# Mutations in a minibinder against a negative regulator of prophage PBSX

The target was a Bacillaceae protein annotated as a negative regulator of the defective prophage PBSX genes, or possibly one domain of it.

Target sequence: MLLMENKNEIFGKRLKKLRERTGTNQETVGKAIGISRARYSHYENNHVEPDIELIRKLADHFKVSTDYLLGRTNDITSPDNELEKIKNKIATEFPDIDLMFNDLESMTAEDLKEVYEYIKFKKSQKDNKE

Starting minibinder sequence: GLEEAAEFVEAIARGVFRPSPAMLRRLIRRFENGEYRKDFRREFRRQGLSEEEIEERMRPIDEAAERSLEALREYARRQ

A model of the two together, with the target as the first chain:
């Protein structure tokens, strides 16, 4: 008889941690994703294996990646959202950068933010000289 | 504008951002092969510009790309 492997406990542990950070109870989370408190509790305690639909609903609710919930990363933030947000700022404010280079996907969100701030600073300096 | 594209390359040259060797090679190849031209031309066609208008718009872009390539090659030699 296979018990859930120790690595499978990550899902429930991360759910509990996320819920506690938001200051909400199990009933509130269950209602938000369309299940009962009792059923939600089974996922937090690793008694039931979640399906893909449930994993997506929980990731969306807590604003984290499915990779975080499944233990594939330790990064609690949603890196795709952060990178997409800064890419959209650059595409809106500096559309020629996106067209000229077309390789912003290979940069981290941190690197993109640093480059964005540098360009904003340099543009401010040139405006002052005029 | 094209000034901001030049500032992106300057950020690399001044060490604000250090691209990986693979990224640096992709950027240099993109400018050497003119790969940026397809992306700009596609965007200008989407805007409804004629081919004559597109060629006019491409001249300063090609000049900026040459400056970017020169700066990136100089950066690569220092690495």
């Amino acid at each position: 008889m296979l018990l859930m492997e120790n690595k499978n406990e990550i899902f429930g542990k991360r759910l509990k941690k996320l819920r506690e950070r938001t200051g909400t109870n199990q009933e509130t989370v269950g209602k938000a994703i369309g299940i009962s408190r009792a059923r939600y509790s089974h996922y937090e305690n690793n008694h039931v294996e979640p399906d893909i639909e449930l994993i997506r609903k929980l990731a969306d609710h807590f604003k984290v990646s499915t990779d975080y919930l499944l233990g594939r990363t330790n990064d609690i933030t949603s890196p795709d959202n952060e990178l997409e947000k800064i890419k959209n700022k650059i595409a809106t404010e500096f559309p020629d950068i996106d067209l000229m280079f077309n390789d912003l996907e290979s940069m981290t969100a941190e690197d993109l933010k640093e480059v964005y701030e540098y360009i904003k600073f340099k543009k401010s300096q040139k405006d002052n000289k005029e | 504008g094209l000034e901001e594209a030049a500032e992106f390359v300057e950020a690399i040259a001044r060490g604000v951002f250090r691209p990986s060797p693979a990224m640096l090679r992709r950027l240099i190849r993109r400018f050497e092969n003119g790969e940026y031209r397809k992306d700009f031309r596609r965007e200008f066609r989407r805007q409804g510009l004629s081919e004559e208008e597109i060629e006019e718009r491409m001249r300063p872009i090609d000049e900026a790309a040459e400056r970017s390539l020169e700066a990136l090659r100089e950066y690569a030699r220092r690495q």

All structures and binding outcomes here were estimated by computation, and none was measured.

Mutant 1. The starting design served as the template for F17D. The binder's F17 sat in a loop and rested against target residues M107, D111 and V115. The mutant underperformed by a wide margin in silico, and no reliable bound structure emerged. Aspartate probably gave up the nonpolar contact with M107 and V115 while bringing a negative charge near D111.

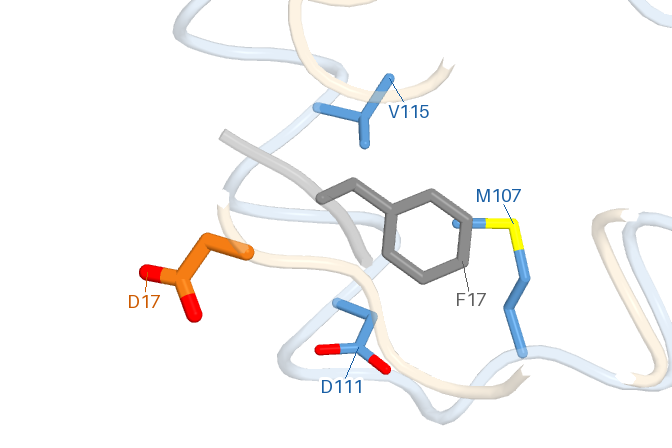
F17D is overlaid on the template's pose near target M107, D111 and V115, with the old side chain gray, the new one orange and target residues blue. Each close-up shows one of several predicted models, with close polar atoms joined by dashes; the text counts only contacts that most of the models share.

Mutant 2. V16Y changed the neighboring loop residue, a valine that leaned on the target's Y118. This mutant was expected to be a weaker binder than the template. Its placement on the target was uncertain, so crowding by the larger ring remained only a possible explanation.

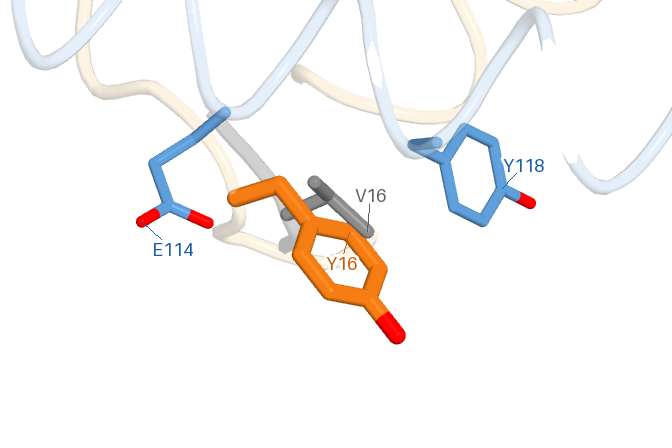
V16Y is shown beside target E114 and Y118.

Mutant 3. F8V altered helix 1 of the binder, where F8 nestled among target I97, F101, L104, M107 and V115. It underperformed in silico and could not be positioned with confidence. Valine was hydrophobic too, but presumably too short to reach across this broad nonpolar patch.

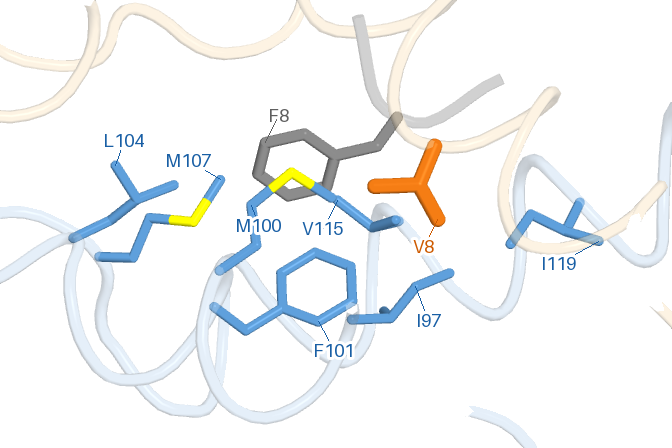
F8V is shown among target I97, F101, L104, M107 and V115.

Mutant 4. D39T replaced an aspartate in helix 3 that only grazed the target's L99 and N102. The prediction was for a weaker binder, and the starting design remained the template. No dependable pose was obtained, and the old residue's marginal contacts did not explain the result.

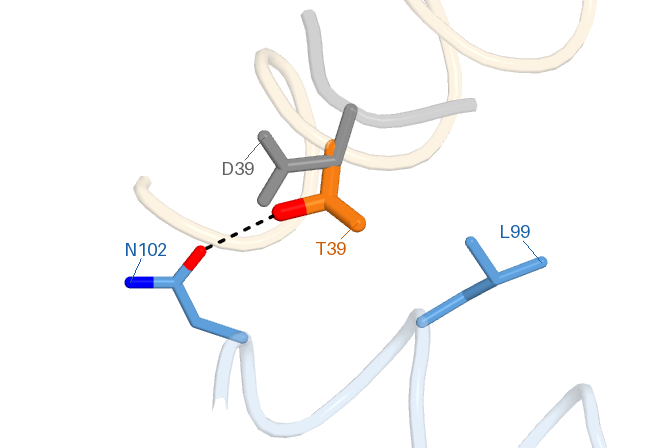
D39T is shown near target L99 and N102.

Mutant 5. F31L exchanged a helix 2 phenylalanine that lay against target M100 and F101. The mutant outperformed the template in silico and took its place. Leucine kept both contacts. Elsewhere, the binder's R30 and A65 gained packing against target M100 while A5 lost it, and binder E3 formed a salt bridge with target K126. The smaller side chain may have let its neighbors settle more closely around M100.

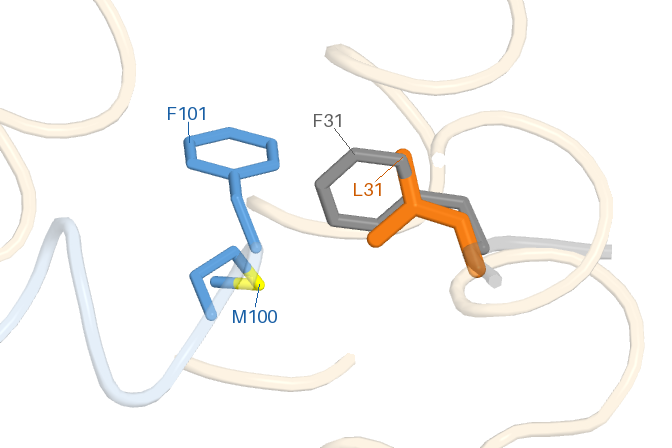
F31L is shown against target M100 and F101.

Mutant 6. On the template carrying L31, F17K put lysine in place of the loop ring that touched target M107, D111 and V115. A much weaker binder was expected, and the modelled complex was unreliable. A positive charge might have complemented D111, but it apparently could not compensate for the missing nonpolar ring.

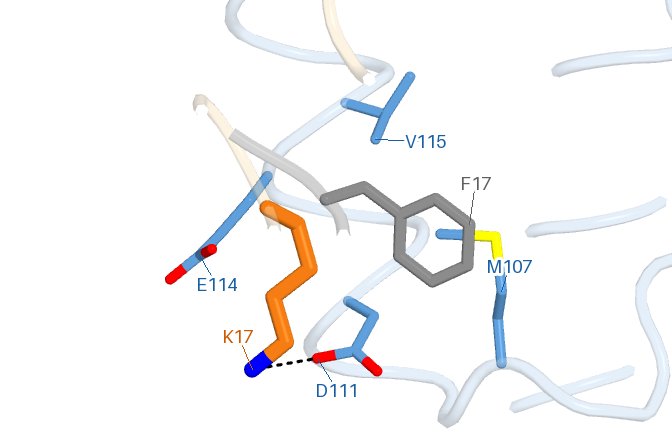
F17K is shown with target M107, D111, E114 and V115.

Mutant 7. R30L removed a helix 2 arginine that hydrogen-bonded to the backbone of target L99, M100 and F101 and lay along M100, F101 and N102. In silico, it underperformed severely, leaving no trustworthy pose. Arginine can donate hydrogen bonds to several backbone carbonyls at once, whereas a leucine side chain donates none, so the mutation probably removed an anchor.

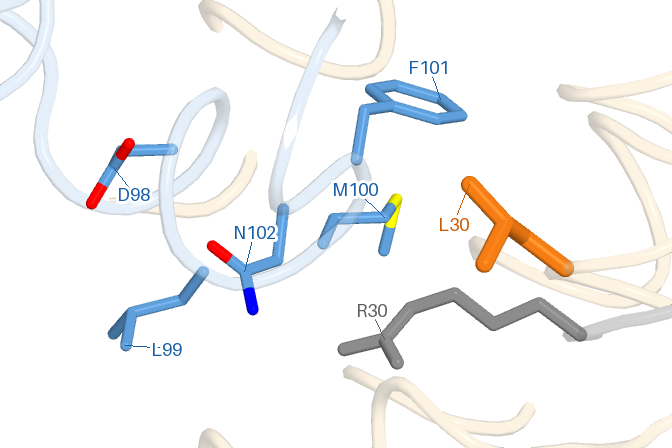
R30L is shown beside the target stretch from D98 to N102.

Mutant 8. F40M changed a helix 3 phenylalanine in contact with target D96, L99 and M100. This mutant was expected to bind far more weakly than the template. Its contacts could not be assigned reliably, but a flexible methionine may have covered this surface less well than a broad, rigid ring.

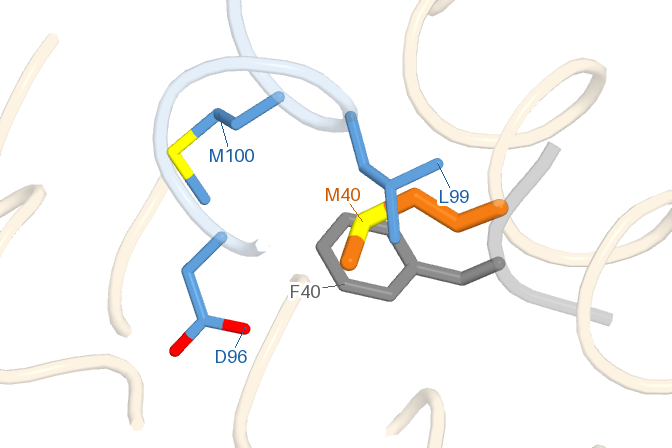
F40M is shown with target D96, L99 and M100.

Mutant 9. F17H placed histidine at the loop position where phenylalanine met target M107, D111 and V115. It greatly underperformed in silico, with no well-defined binding mode. Histidine retained a ring, though a smaller and more polar one. Together with aspartate and lysine, it suggested that this site needed a large hydrophobic side chain.

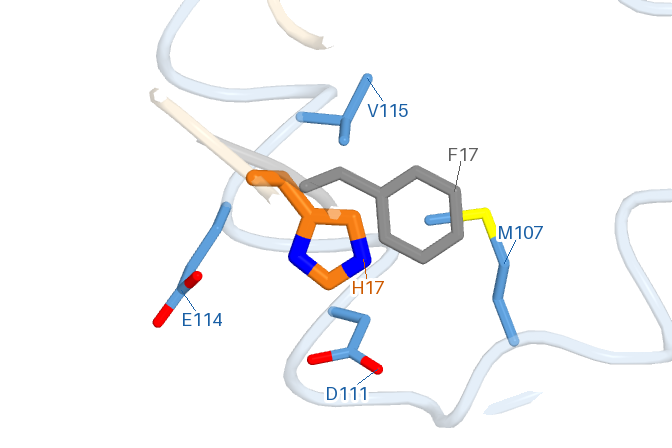
F17H is shown near target M107, D111, E114 and V115.

Mutant 10. L27M swapped a helix 2 leucine that touched the target's F101. Predicted binding was essentially unchanged, and the template kept leucine. Methionine still reached F101, although the salt bridge between binder E3 and target K126 disappeared. Either nonpolar side chain seemed able to supply the packing needed here.

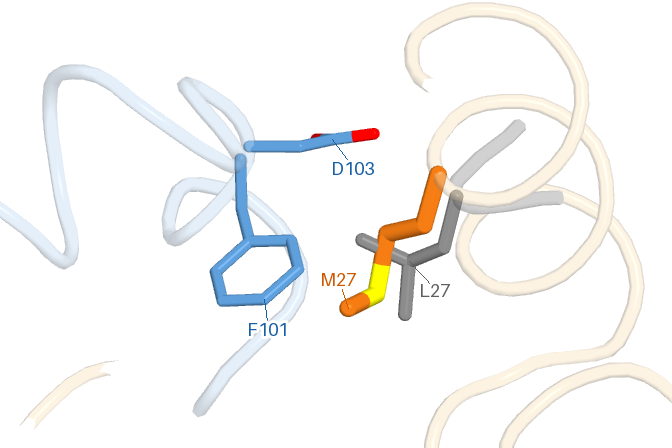
L27M is shown next to target F101 and D103.

Mutant 11. E7L replaced a helix 1 glutamate that, in the current template, rested against target K122. The mutant outperformed by a large margin in silico and became the template. Leucine maintained the contact with K122 and also packed against target I119. The isoleucine and the hydrocarbon stem of the lysine likely offered a surface better suited to a nonpolar side chain than to a carboxylate, despite the positive charge nearby.

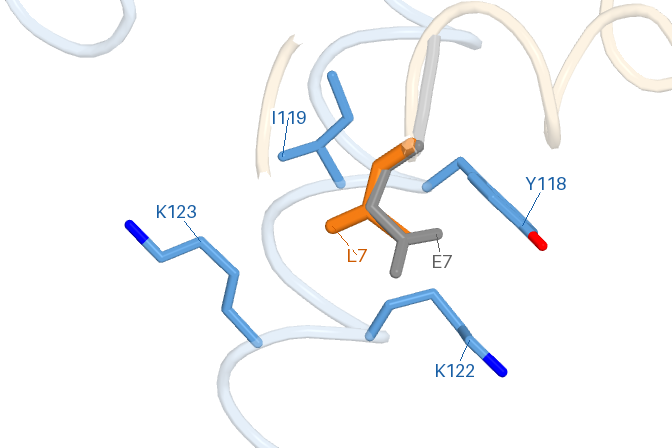
E7L is shown with target Y118, I119, K122 and K123.

Mutant 12. With L7 and L31 in place, R14F changed a helix 1 arginine that packed against and hydrogen-bonded to target Y118, close to the like charge of target K122. The mutant performed about as well as the template in silico and was not carried forward. Phenylalanine only brushed Y118. Relief from charge repulsion may have been offset by the lost hydrogen bond and packing.

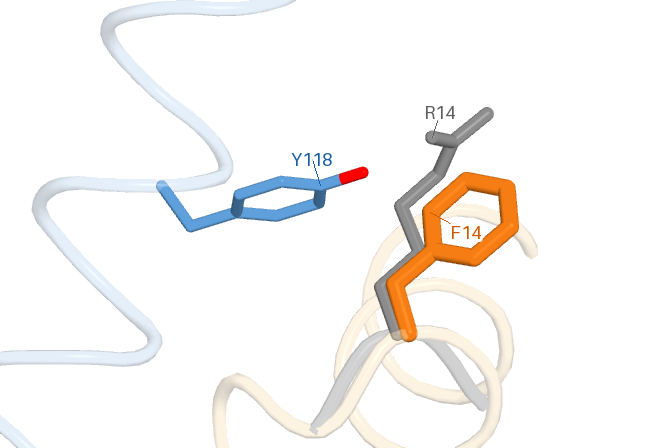
R14F is shown beside target Y118.

Mutant 13. F40M was tried again, now alongside L7, with the helix 3 ring still contacting target D96, L99 and M100. It was expected to be a weaker binder. Methionine held on to L99 and M100 but no longer reached D96. The binder's A65 and S68 also lost their respective contacts with target M100 and F101, although binder G1 gained a backbone hydrogen bond to D96. The setback on both templates suggested that the ring fitted this surface better and perhaps supported the surrounding packing.

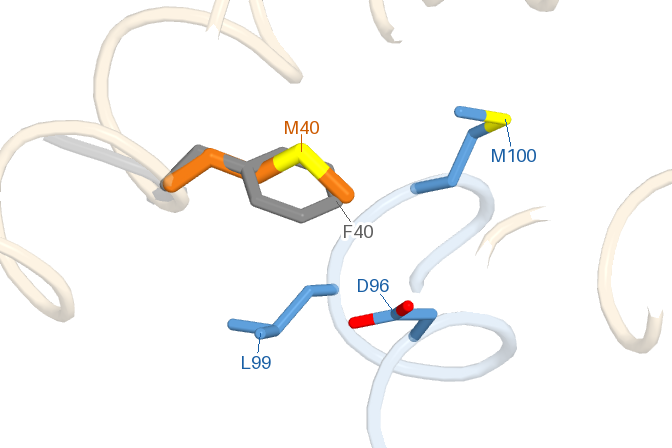
F40M is shown against target D96, L99 and M100.

Mutant 14. M23G removed a helix 2 side chain that lay across target D103 and M107. This mutant fell far below the template in silico. Glycine made only a glancing contact with target S106, while binder R26 picked up packing against D103. The mutation probably left a gap over M107, and glycine's flexibility may also have loosened the helix.

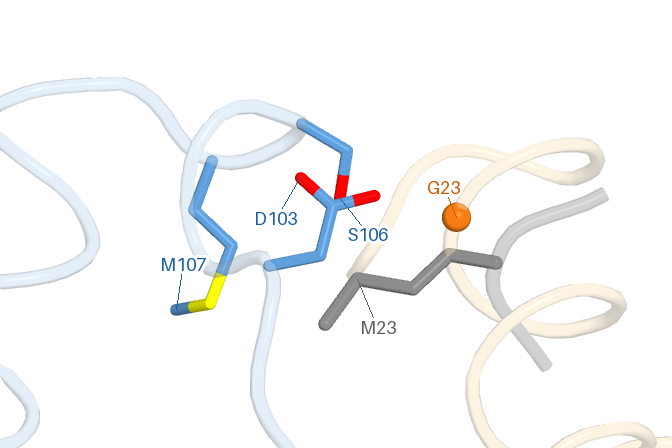
M23G is shown near target D103, S106 and M107.

Mutant 15. R26G, one turn along helix 2, replaced an arginine that formed a salt bridge with target D103 and a hydrogen bond with target S106. Weaker binding was predicted. Glycine made no persistent contact with the target, so the loss of those polar interactions was the likely cause, possibly along with reduced helix stability.

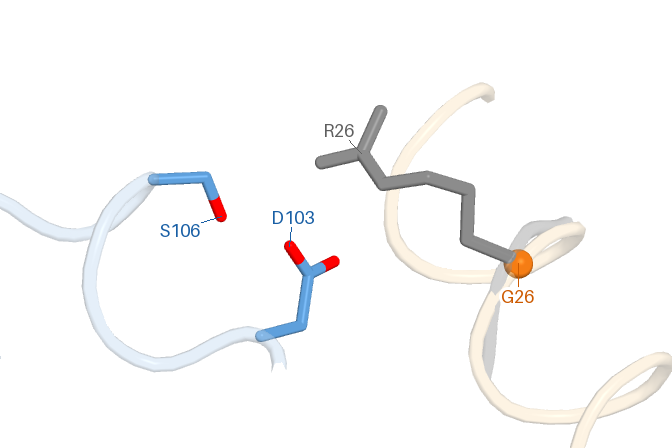
R26G is shown with target D103 and S106.

Mutant 16. L31Y introduced tyrosine where the helix 2 leucine sat against target M100 and F101. The mutant underperformed badly in silico. Tyrosine still touched both residues, but packing was lost between binder A5 and target F101, binder M23 and target D103, and binder A65 and target M100. The bulkier side chain may have held the surrounding surfaces apart.

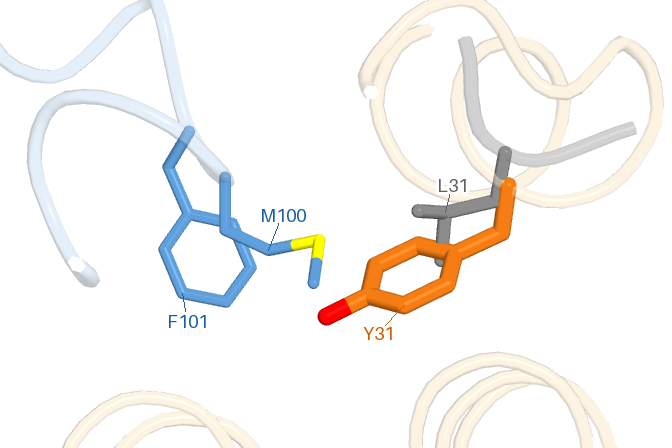
L31Y is shown beside target M100 and F101.

Mutant 17. L31W put tryptophan in place of the same leucine, which contacted target M100 and F101. It was expected to be a far weaker binder. The local contacts survived, but the binder's A5 and V9 lost target F101, and its M23 lost target D103. Binder E4 also came near the like charge of target D96. Leucine had now ranked above phenylalanine, tyrosine and tryptophan, which pointed to limited room at this position.

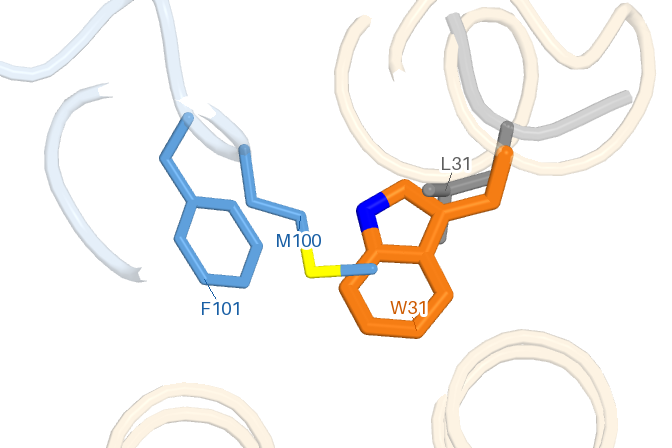
L31W is shown with target M100 and F101.

Mutant 18. E4G removed a helix 1 glutamate that lay against target F94, I97, I119 and K123 and formed a salt bridge with K123. The mutant outperformed the template in silico and was kept. G4 and its binder neighbor A5 both made backbone hydrogen bonds to target D96, and A5 also packed against it. Meanwhile, binder L2 lost its hydrogen bond to D96, and binder F40 its packing there. Removing a charge from largely nonpolar surroundings, and letting the backbone approach D96, may have outweighed the lost salt bridge.

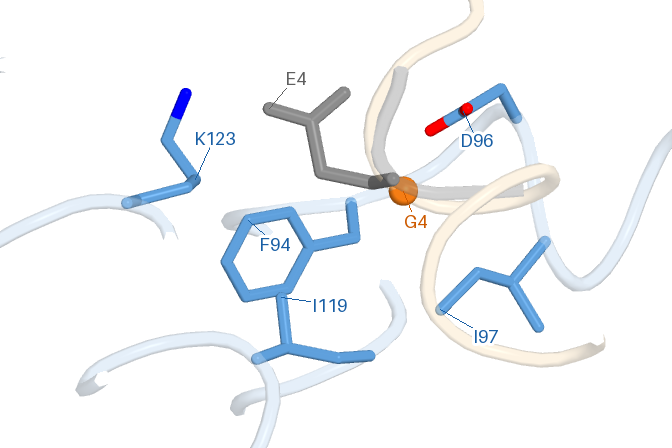
E4G is shown among target F94, D96, I97, I119 and K123.

The best design overall was mutant 18, which combined F31L, E7L and E4G. It was expected to be a much stronger binder than the starting design, and its interface was predicted with confidence.

Final sequence: GLEGAALFVEAIARGVFRPSPAMLRRLIRRLENGEYRKDFRREFRRQGLSEEEIEERMRPIDEAAERSLEALREYARRQ

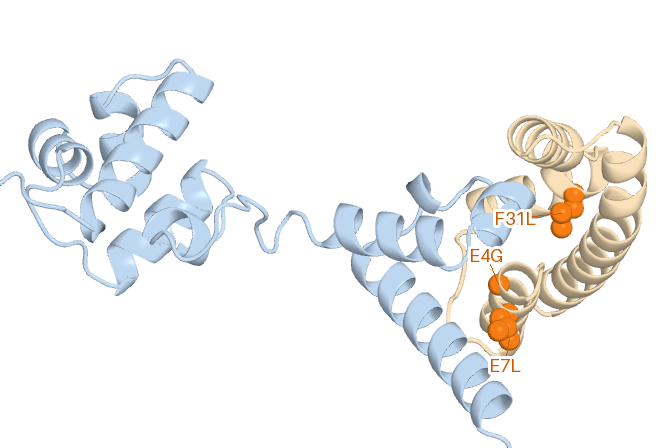
The final complex is shown with the target pale blue, the binder pale orange and the mutations E4G, E7L and F31L as orange spheres.

Taken together, the predictions favored a binder that covered the target's nonpolar surface with hydrophobic side chains of suitable size. Binder position 8 called for a large ring among target I97, F101, L104, M107 and V115. Phenylalanine was also preferred at position 17, against target M107 and V115, and at position 40, against target L99 and M100. Leucine suited position 7, beside target I119 and K122, and position 31, beside target M100 and F101. Methionine at position 23 covered target M107, while position 27 accepted leucine or methionine.

Around that core, the predictions favored specific polar contacts: binder R30 reaching the target backbone from L99 to F101, and binder R26 engaging target D103 and S106. At binder position 4 they preferred glycine to glutamate, with the start of helix 1 hydrogen-bonding to target D96.

The binder changes they disfavored were charged or polar residues at 17, aromatic rings at 31, valine at 8, methionine at 40, leucine at 30, and glycine at 23 or 26. Tyrosine at 16 and threonine at 39 also underperformed in silico, for less clear reasons.